# Substitutions in a minibinder against an HdeA/HdeB family protein

The target is an HdeA/HdeB family protein: MNRFIAASALCLGLATPALADGKVYVQLPDLSSYANKEAEDFLHQVVLANVVSSNCPGFEVTDAEWSLLTDSADLLAYGQLKLSVDDFDNLFYKPAFGALDDATTCKTEGPAVETILAELVAQGGSREPLADQEAAYTEWRALMDSLQSGPAADESVAPTGKTKTK

The starting minibinder is: QSDEDEEKFREALETLIREVKKALEHIGADLRMIAADGDDREKRYLTHRIINEIYNIIYSTKIFLRSV

In silico complex, binder last:
């Protein structure tokens, strides 16, 4: 946006660069108990909290809390519900953005942002950055890759359907 | 005069939003093509998140306009 105005930031040049993707990594909750309709219903709530906290004045979240919301939504969408990216967008994010066309949405749904963050923390998530962001990035990559392979807890690999795509 | 100035401002801002939205949609399509190549799963997930950030910019602007 207005990166031209960064001239006043000359005094702290020793700060490490942000990670290449600019993301802050947090401890993720264990959402494996959510299945089927419970996972769908909670995913709607998490996605709406993400959209409302990103768009509604007075209900902003920190970068760490944003990561907690977005990564938890990914765990539900790809891990529990096995959605394609297009279905995740069409069934969850597009309707959540569409709700913002109603002028009352920020007021009625804004308070739920804190409620959802608290629930994610209760499931083991963190609202604070992990201390070692490089290690956290590596774990995040491994987790996202594992969501595609989807084998059960005993690690027997389902037939290789993930490798059929080109 | 004051009504005319407000209308000119709103028209200019809506034109800017329309042009920014078109540019962001083209960027999103390019990013989706990169993800569909399938070389890297994290690229696919990152593309979806970037597209959602683009929608966040659009909707935050719409909410601001509604408050004017």
């Amino acid at each position: 946006m207005n990166r031209f105005i960064a001239a006043s930031a000359l005094c702290l040049g020793l700060a490490t660069p942000a990670l290449a993707d600019g993301k802050v990594y947090v401890q993720l909750p264990d959402l494996s108990s959510y299945a089927n309709k419970e996972a769908e219903d909670f995913l709607h709530q998490v996605v709406l909290a993400n959209v409302v906290s990103s768009n509604c004045p007075g209900f902003e979240v920190t970068d760490a809390e944003w990561s907690l919301l977005t990564d938890s939504a990914d765990l539900l969408a790809y891990g529990q519900l096995k959605l394609s990216v297009d279905d995740f967008d069409n069934l969850f994010y597009k309707p959540a953005f569409g709700a913002l066309d109603d002028a009352t949405t920020c007021k009625t749904e804004g308070p739920a942002v804190e409620t959802i963050l608290a629930e994610l923390v209760a499931q083991g998530g963190s609202r604070e950055p992990l201390a070692d962001q490089e290690a956290a990035y590596t774990e995040w990559r491994a987790l996202m890759d594992s969501l595609q392979s989807g084998p059960a807890a005993d690690e027997s690999v389902a037939p290789t359907g993930k490798t059929k795509t080109k | 005069q004051s009504d005319e100035d407000e209308e000119k401002f709103r028209e200019a801002l809506e034109t800017l939003i329309r042009e920014v939205k078109k540019a962001l949609e083209h960027i999103g399509a390019d990013l989706r093509m990169i993800a569909a190549d399938g070389d890297d799963r994290e690229k696919r997930y990152l593309t979806h998140r970037i597209i959602n950030e683009i929608y966040n910019i659009i909707y935050s602007t719409k909410i601001f306009l509604r408050s004017v």

All structures and rankings here come from computation, not from measurement.

## E42L

E42, in helix 2 of the binder, forms a salt bridge with target R141. With leucine there, the mutant ranks far worse than the starting design, which remains the template for further substitutions. No reliable binding pose emerges, so we can only suspect that this template depends on the charge pair.

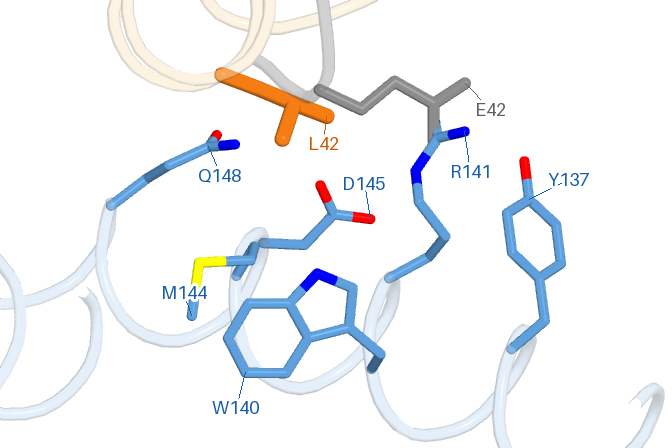
E42L near target W140, R141 and M144, with the old side chain gray, the new one orange and target residues blue. The close-ups each come from a single predicted structure, whose polar contacts are dashed; only those that persist from model to model count as bonds in the text.

## E42F

Phenylalanine replaces the same glutamate, offering an aromatic ring to target R141 in place of a charge. The calculation strongly disfavors it. Again the binder cannot be placed with confidence, consistent with this template needing the salt bridge.

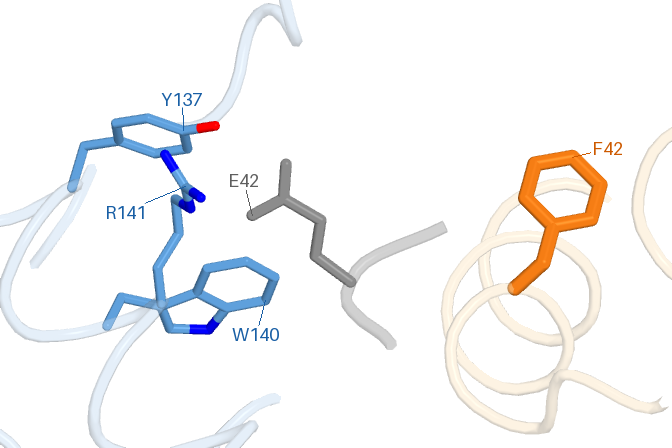
E42F laid onto the template's pose, beside target Y137, W140 and R141.

## I63M

Binder I63, in helix 2, rests against target N55 and L100. The methionine mutant is predicted to bind far worse. Its contacts are uncertain, but a compact, branched side chain may fit here better than a long, flexible one.

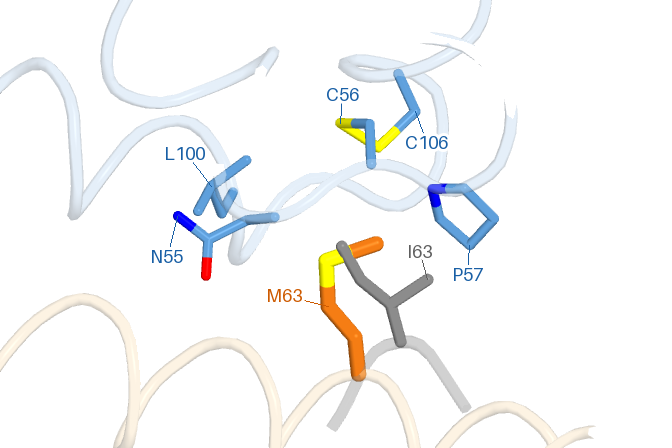
I63M among target N55, P57 and L100.

## R66F

Further along helix 2, R66 hydrogen-bonds to the backbone of target L100 and touches A103. Substituting phenylalanine puts the mutant far behind in the prediction. There is no trustworthy pose to inspect, though the ring's inability to donate that hydrogen bond is a plausible cause.

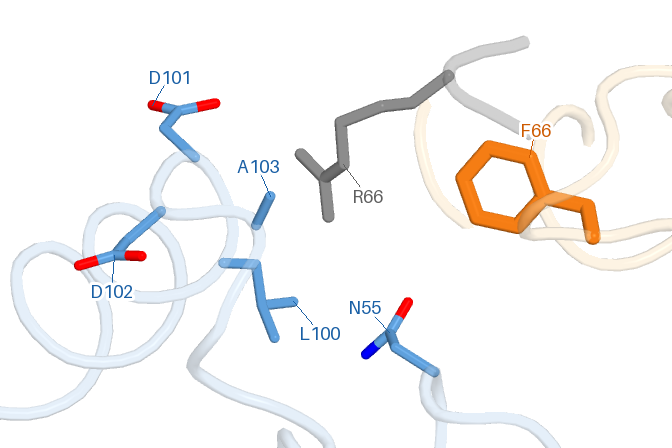
R66F overlaid on the template's pose, near target L100, D101 and A103.

## N52R

Binder N52 lies against target Y93, midway along helix 2. With arginine here the mutant ranks better and becomes the template.

R52 keeps the Y93 contact and adds a salt bridge to target D74, suggesting that a long, positive side chain suits this acidic neighborhood. Nearby, binder Y45 moves its hydrogen bond from target Q148 to D74, while binder R41 gains a hydrogen bond to the Q148 backbone and contact with S149.

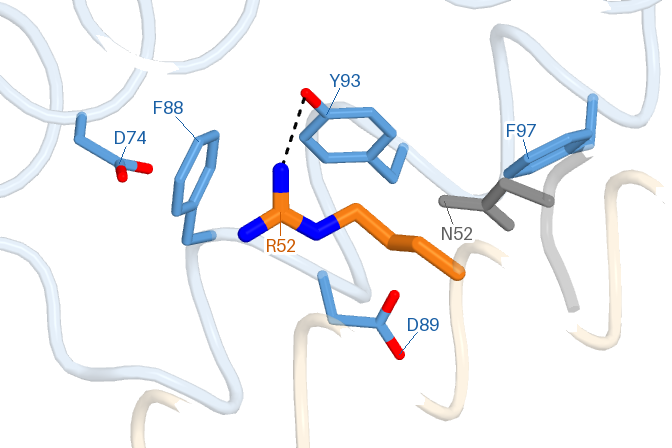
N52R with target D74, D89 and Y93.

## S60Y

S60 in helix 2 hydrogen-bonds to target N55 through both its side chain and its backbone. The tyrosine mutant is expected to be a much weaker binder. No dependable pose is found; the bulky ring probably cannot fit where serine approaches the target so closely.

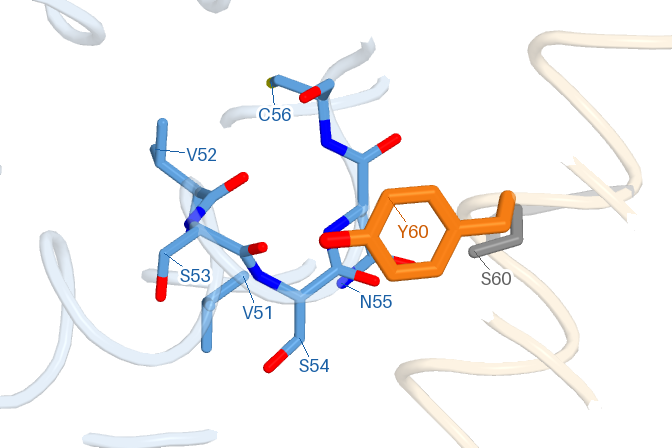
S60Y superimposed on the template's pose, by target S54, N55 and C56.

## R41H

In helix 2, R41 lies against target Q148 and S149, hydrogen-bonds to their backbones and pairs with D154. Histidine is disfavored by the calculation, so arginine stays. H41 retains only the packing against Q148, presumably because it is shorter and mostly uncharged.

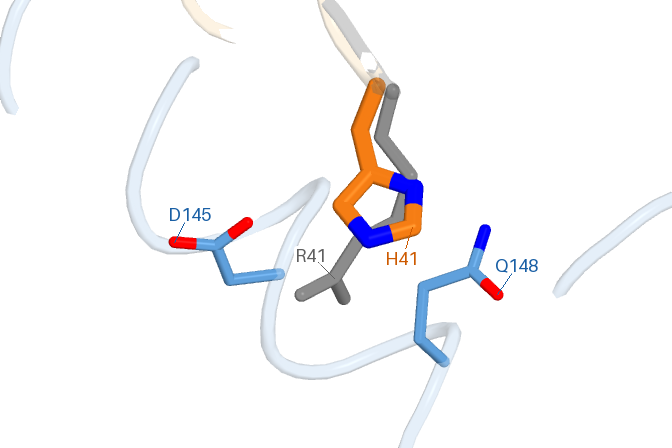
R41H near target D145 and Q148, with the old binder laid onto the new pose.

## Y55E

Y55, also in helix 2, contacts the ring of target F97. Changing it to glutamate gives a mutant predicted to bind worse. E55 still touches F97, but the pose shifts: binder M33 meets target A20, and binder Y45 leaves target M144. A carboxylate is likely a poorer partner for F97 than another ring.

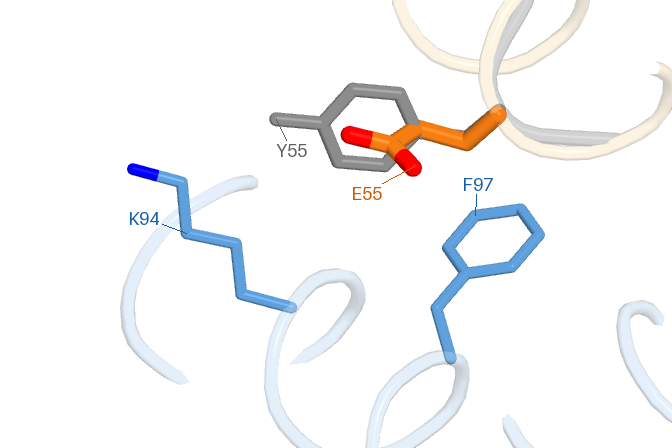
Y55E beside target K94 and F97.

## N56Y

The neighboring binder residue, N56, hydrogen-bonds to target N55 and also touches F97. Tyrosine in its place ranks far worse.

In a shifted pose, Y56 hydrogen-bonds to target N50, contacts S54, W66 and F97, and bonds to N55 through its backbone. Binder S60 loses its own backbone bond to N55. The larger residue may disturb a close polar fit that its new contacts cannot replace.

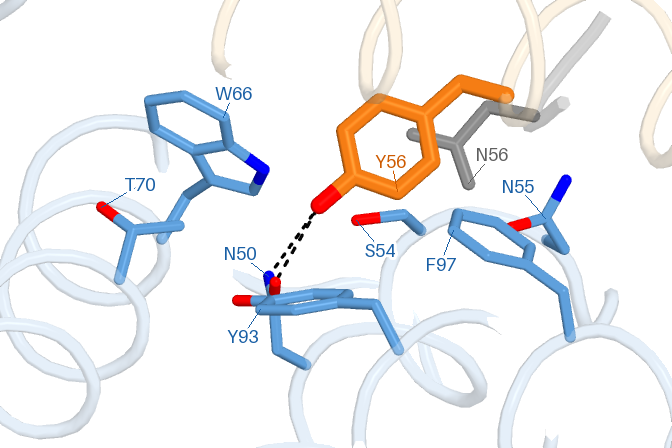
N56Y among target N50, S54, N55, W66 and F97.

## Y45K

Y45 in helix 2 hydrogen-bonds to target D74 and nestles against D74, Y78, M144 and Q148. The lysine mutant comes out behind in the prediction.

K45 touches target Y78, V85 and Q148 but does not pair with D74. Binder R52 also loses its bridge to D74, and binder R41 its contact with S149, although binder Y59 gains a hydrogen bond to target D101. The site seems to prefer tyrosine's broad ring and hydroxyl to a positive charge.

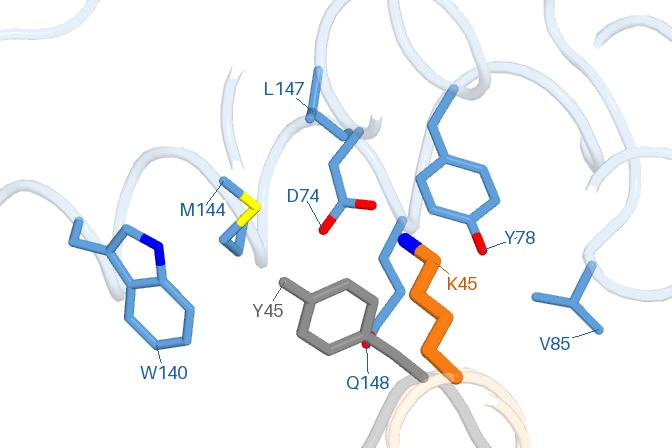
Y45K with target D74, Y78, V85, M144 and Q148.

## E19F

In helix 1, binder E19 sits close to target E60, another negative residue. Phenylalanine here is predicted to bind far better, and the template becomes E19F/N52R.

F19 packs across target S54, N55, C56, P57 and E60. Relief of repulsion and new packing probably both help, though this mutant cannot separate them. The gain comes despite lost contacts between binder R41 and target S149, binder R52 and target D74, and binder I63 and target P57.

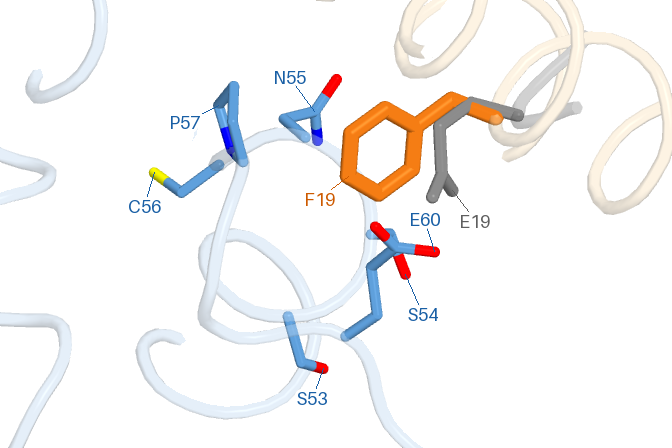
E19F beside target S54, N55, C56, P57 and E60.

## R41H on E19F/N52R

Binder R41 now engages only target Q148, through packing and a hydrogen bond to its backbone. This time histidine ranks about the same, and it is not carried forward.

H41 just grazes Q148. Binder S60 gains a hydrogen bond to the backbone of target S54, while binder M33 leaves target W140. Arginine does less in this template, which may be why replacing it costs less.

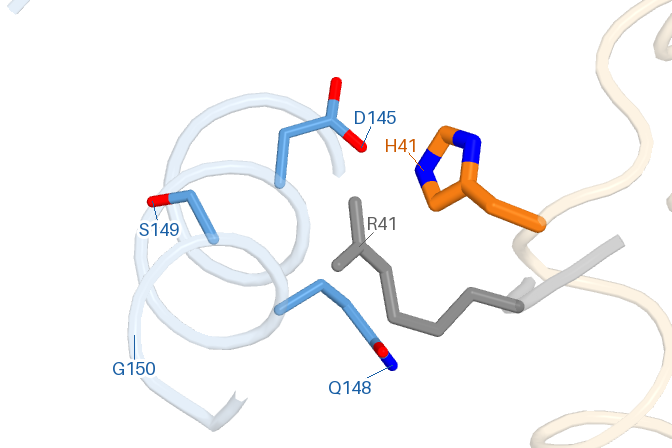
R41H near target D145, Q148 and S149.

## Y59K

Y59 in helix 2 leans on target F97 and L100. Lysine leaves the prediction essentially unchanged, so the template keeps tyrosine. K59 preserves both contacts and forms a salt bridge with target D101, while binder R32 loses its hydrogen bond to the backbone of target D21. Lysine's hydrocarbon stem and charged tip may together compensate for the ring.

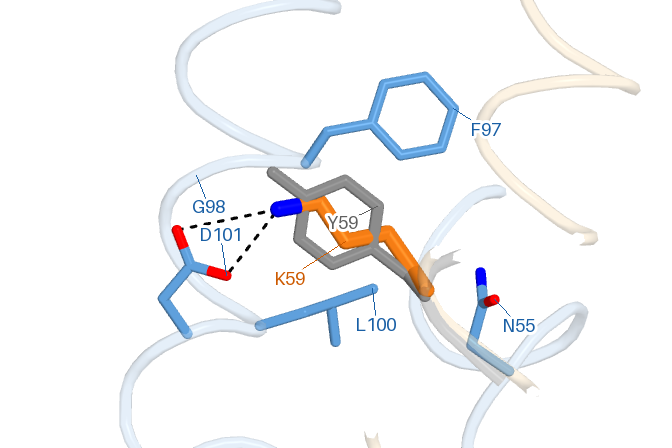
Y59K with target F97, L100 and D101.

## R18E

R18 in helix 1 touches target E60 and forms a salt bridge with it. Reversing the charge with glutamate is neither favored nor disfavored by the calculation, and R18 stays. E18 makes no persistent target contact, while binder S60 gains a hydrogen bond to the backbone of target S54. The original bridge apparently contributes little.

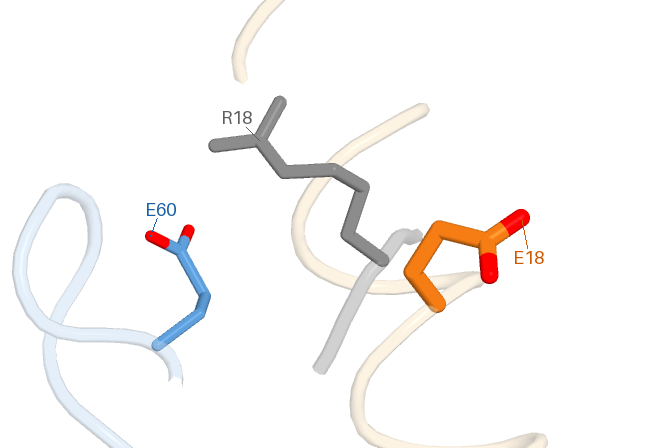
R18E beside target E60.

## R52I

In the current template, binder R52 pairs with target D89 and contacts Y93. The isoleucine mutant comes out about level in the prediction and is not adopted.

The pose shifts, with I52 against target Y93 and F97, and binder H48 gaining contact with target F88 and Y93. Packing against these aromatic residues may offset the lost salt bridge.

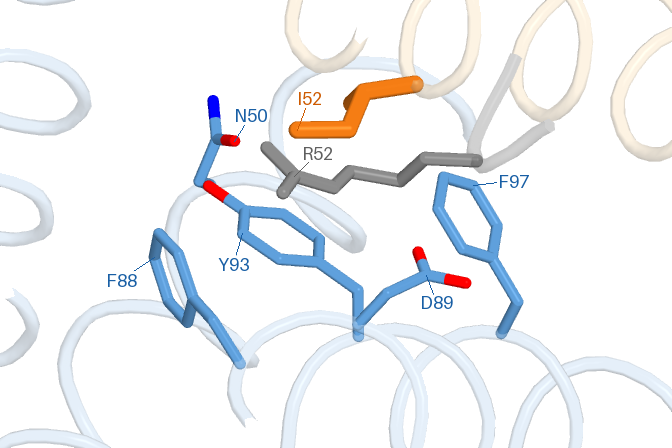
R52I among target F88, D89, Y93 and F97.

## E42F on E19F/N52R

Binder E42 still pairs with target R141, but also lies near the like charge of target D145. With phenylalanine, this mutant is expected to be a stronger binder, and it becomes the template.

F42 packs against target W140, R141, M144 and Q148, and its backbone hydrogen-bonds to Q148. The same substitution ranks far worse in the starting design. Perhaps E19F/N52R secures the pose enough to make the salt bridge dispensable, letting the ring add packing and remove repulsion.

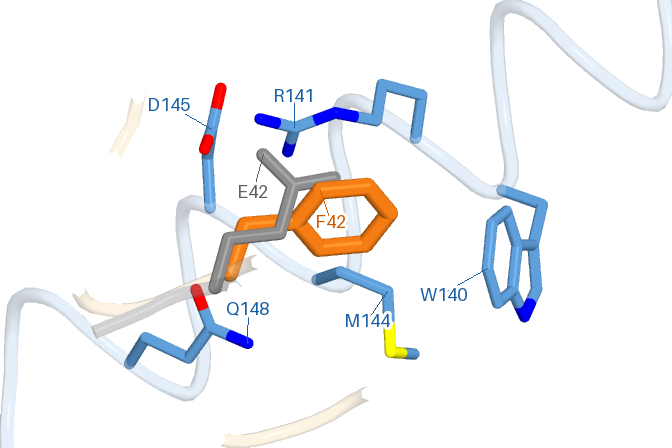
E42F with target W140, R141, M144, D145 and Q148.

## E19F/N52R/E42F

The best design of the series carries E19F/N52R/E42F, has a confidently predicted interface and ranks far better than the start: QSDEDEEKFREALETLIRFVKKALEHIGADLRMIAADGDDRFKRYLTHRIIREIYNIIYSTKIFLRSV

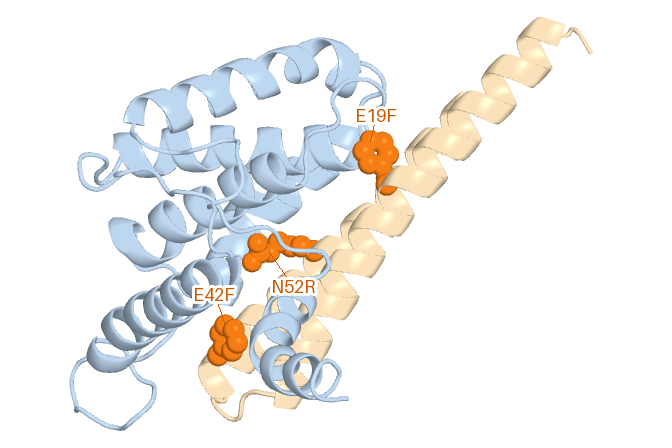
The final complex, with the target pale blue, the binder pale orange and the side chains of E19F/N52R/E42F as orange spheres.

## What the target wants from a binder

The predictions favor aromatic side chains at several binder positions: F19 against the target's S54 to E60 stretch, Y45 beside target D74, Y78 and M144, and Y55 on target F97. Binder F42 suits the patch around target W140, but is favored only in the template carrying E19F/N52R.

Around target N55, the calculation prefers small polar residues at binder positions 56 and 60, and isoleucine over methionine at 63. It also prefers binder R66, which bonds to the backbone of target L100, over phenylalanine. At binder position 52, arginine ranks above asparagine, and isoleucine matches arginine with F19 present. In that same setting, positions 18, 41 and 59 tolerate the substitutions tried.

The predictions argue against bulky rings at binder positions 56 and 60, an acid at 19 facing target E60, and trading the tyrosines for lysine at 45 or glutamate at 55. They also suggest keeping the charged contacts of binder R41 and E42 until the rest of the interface is well anchored.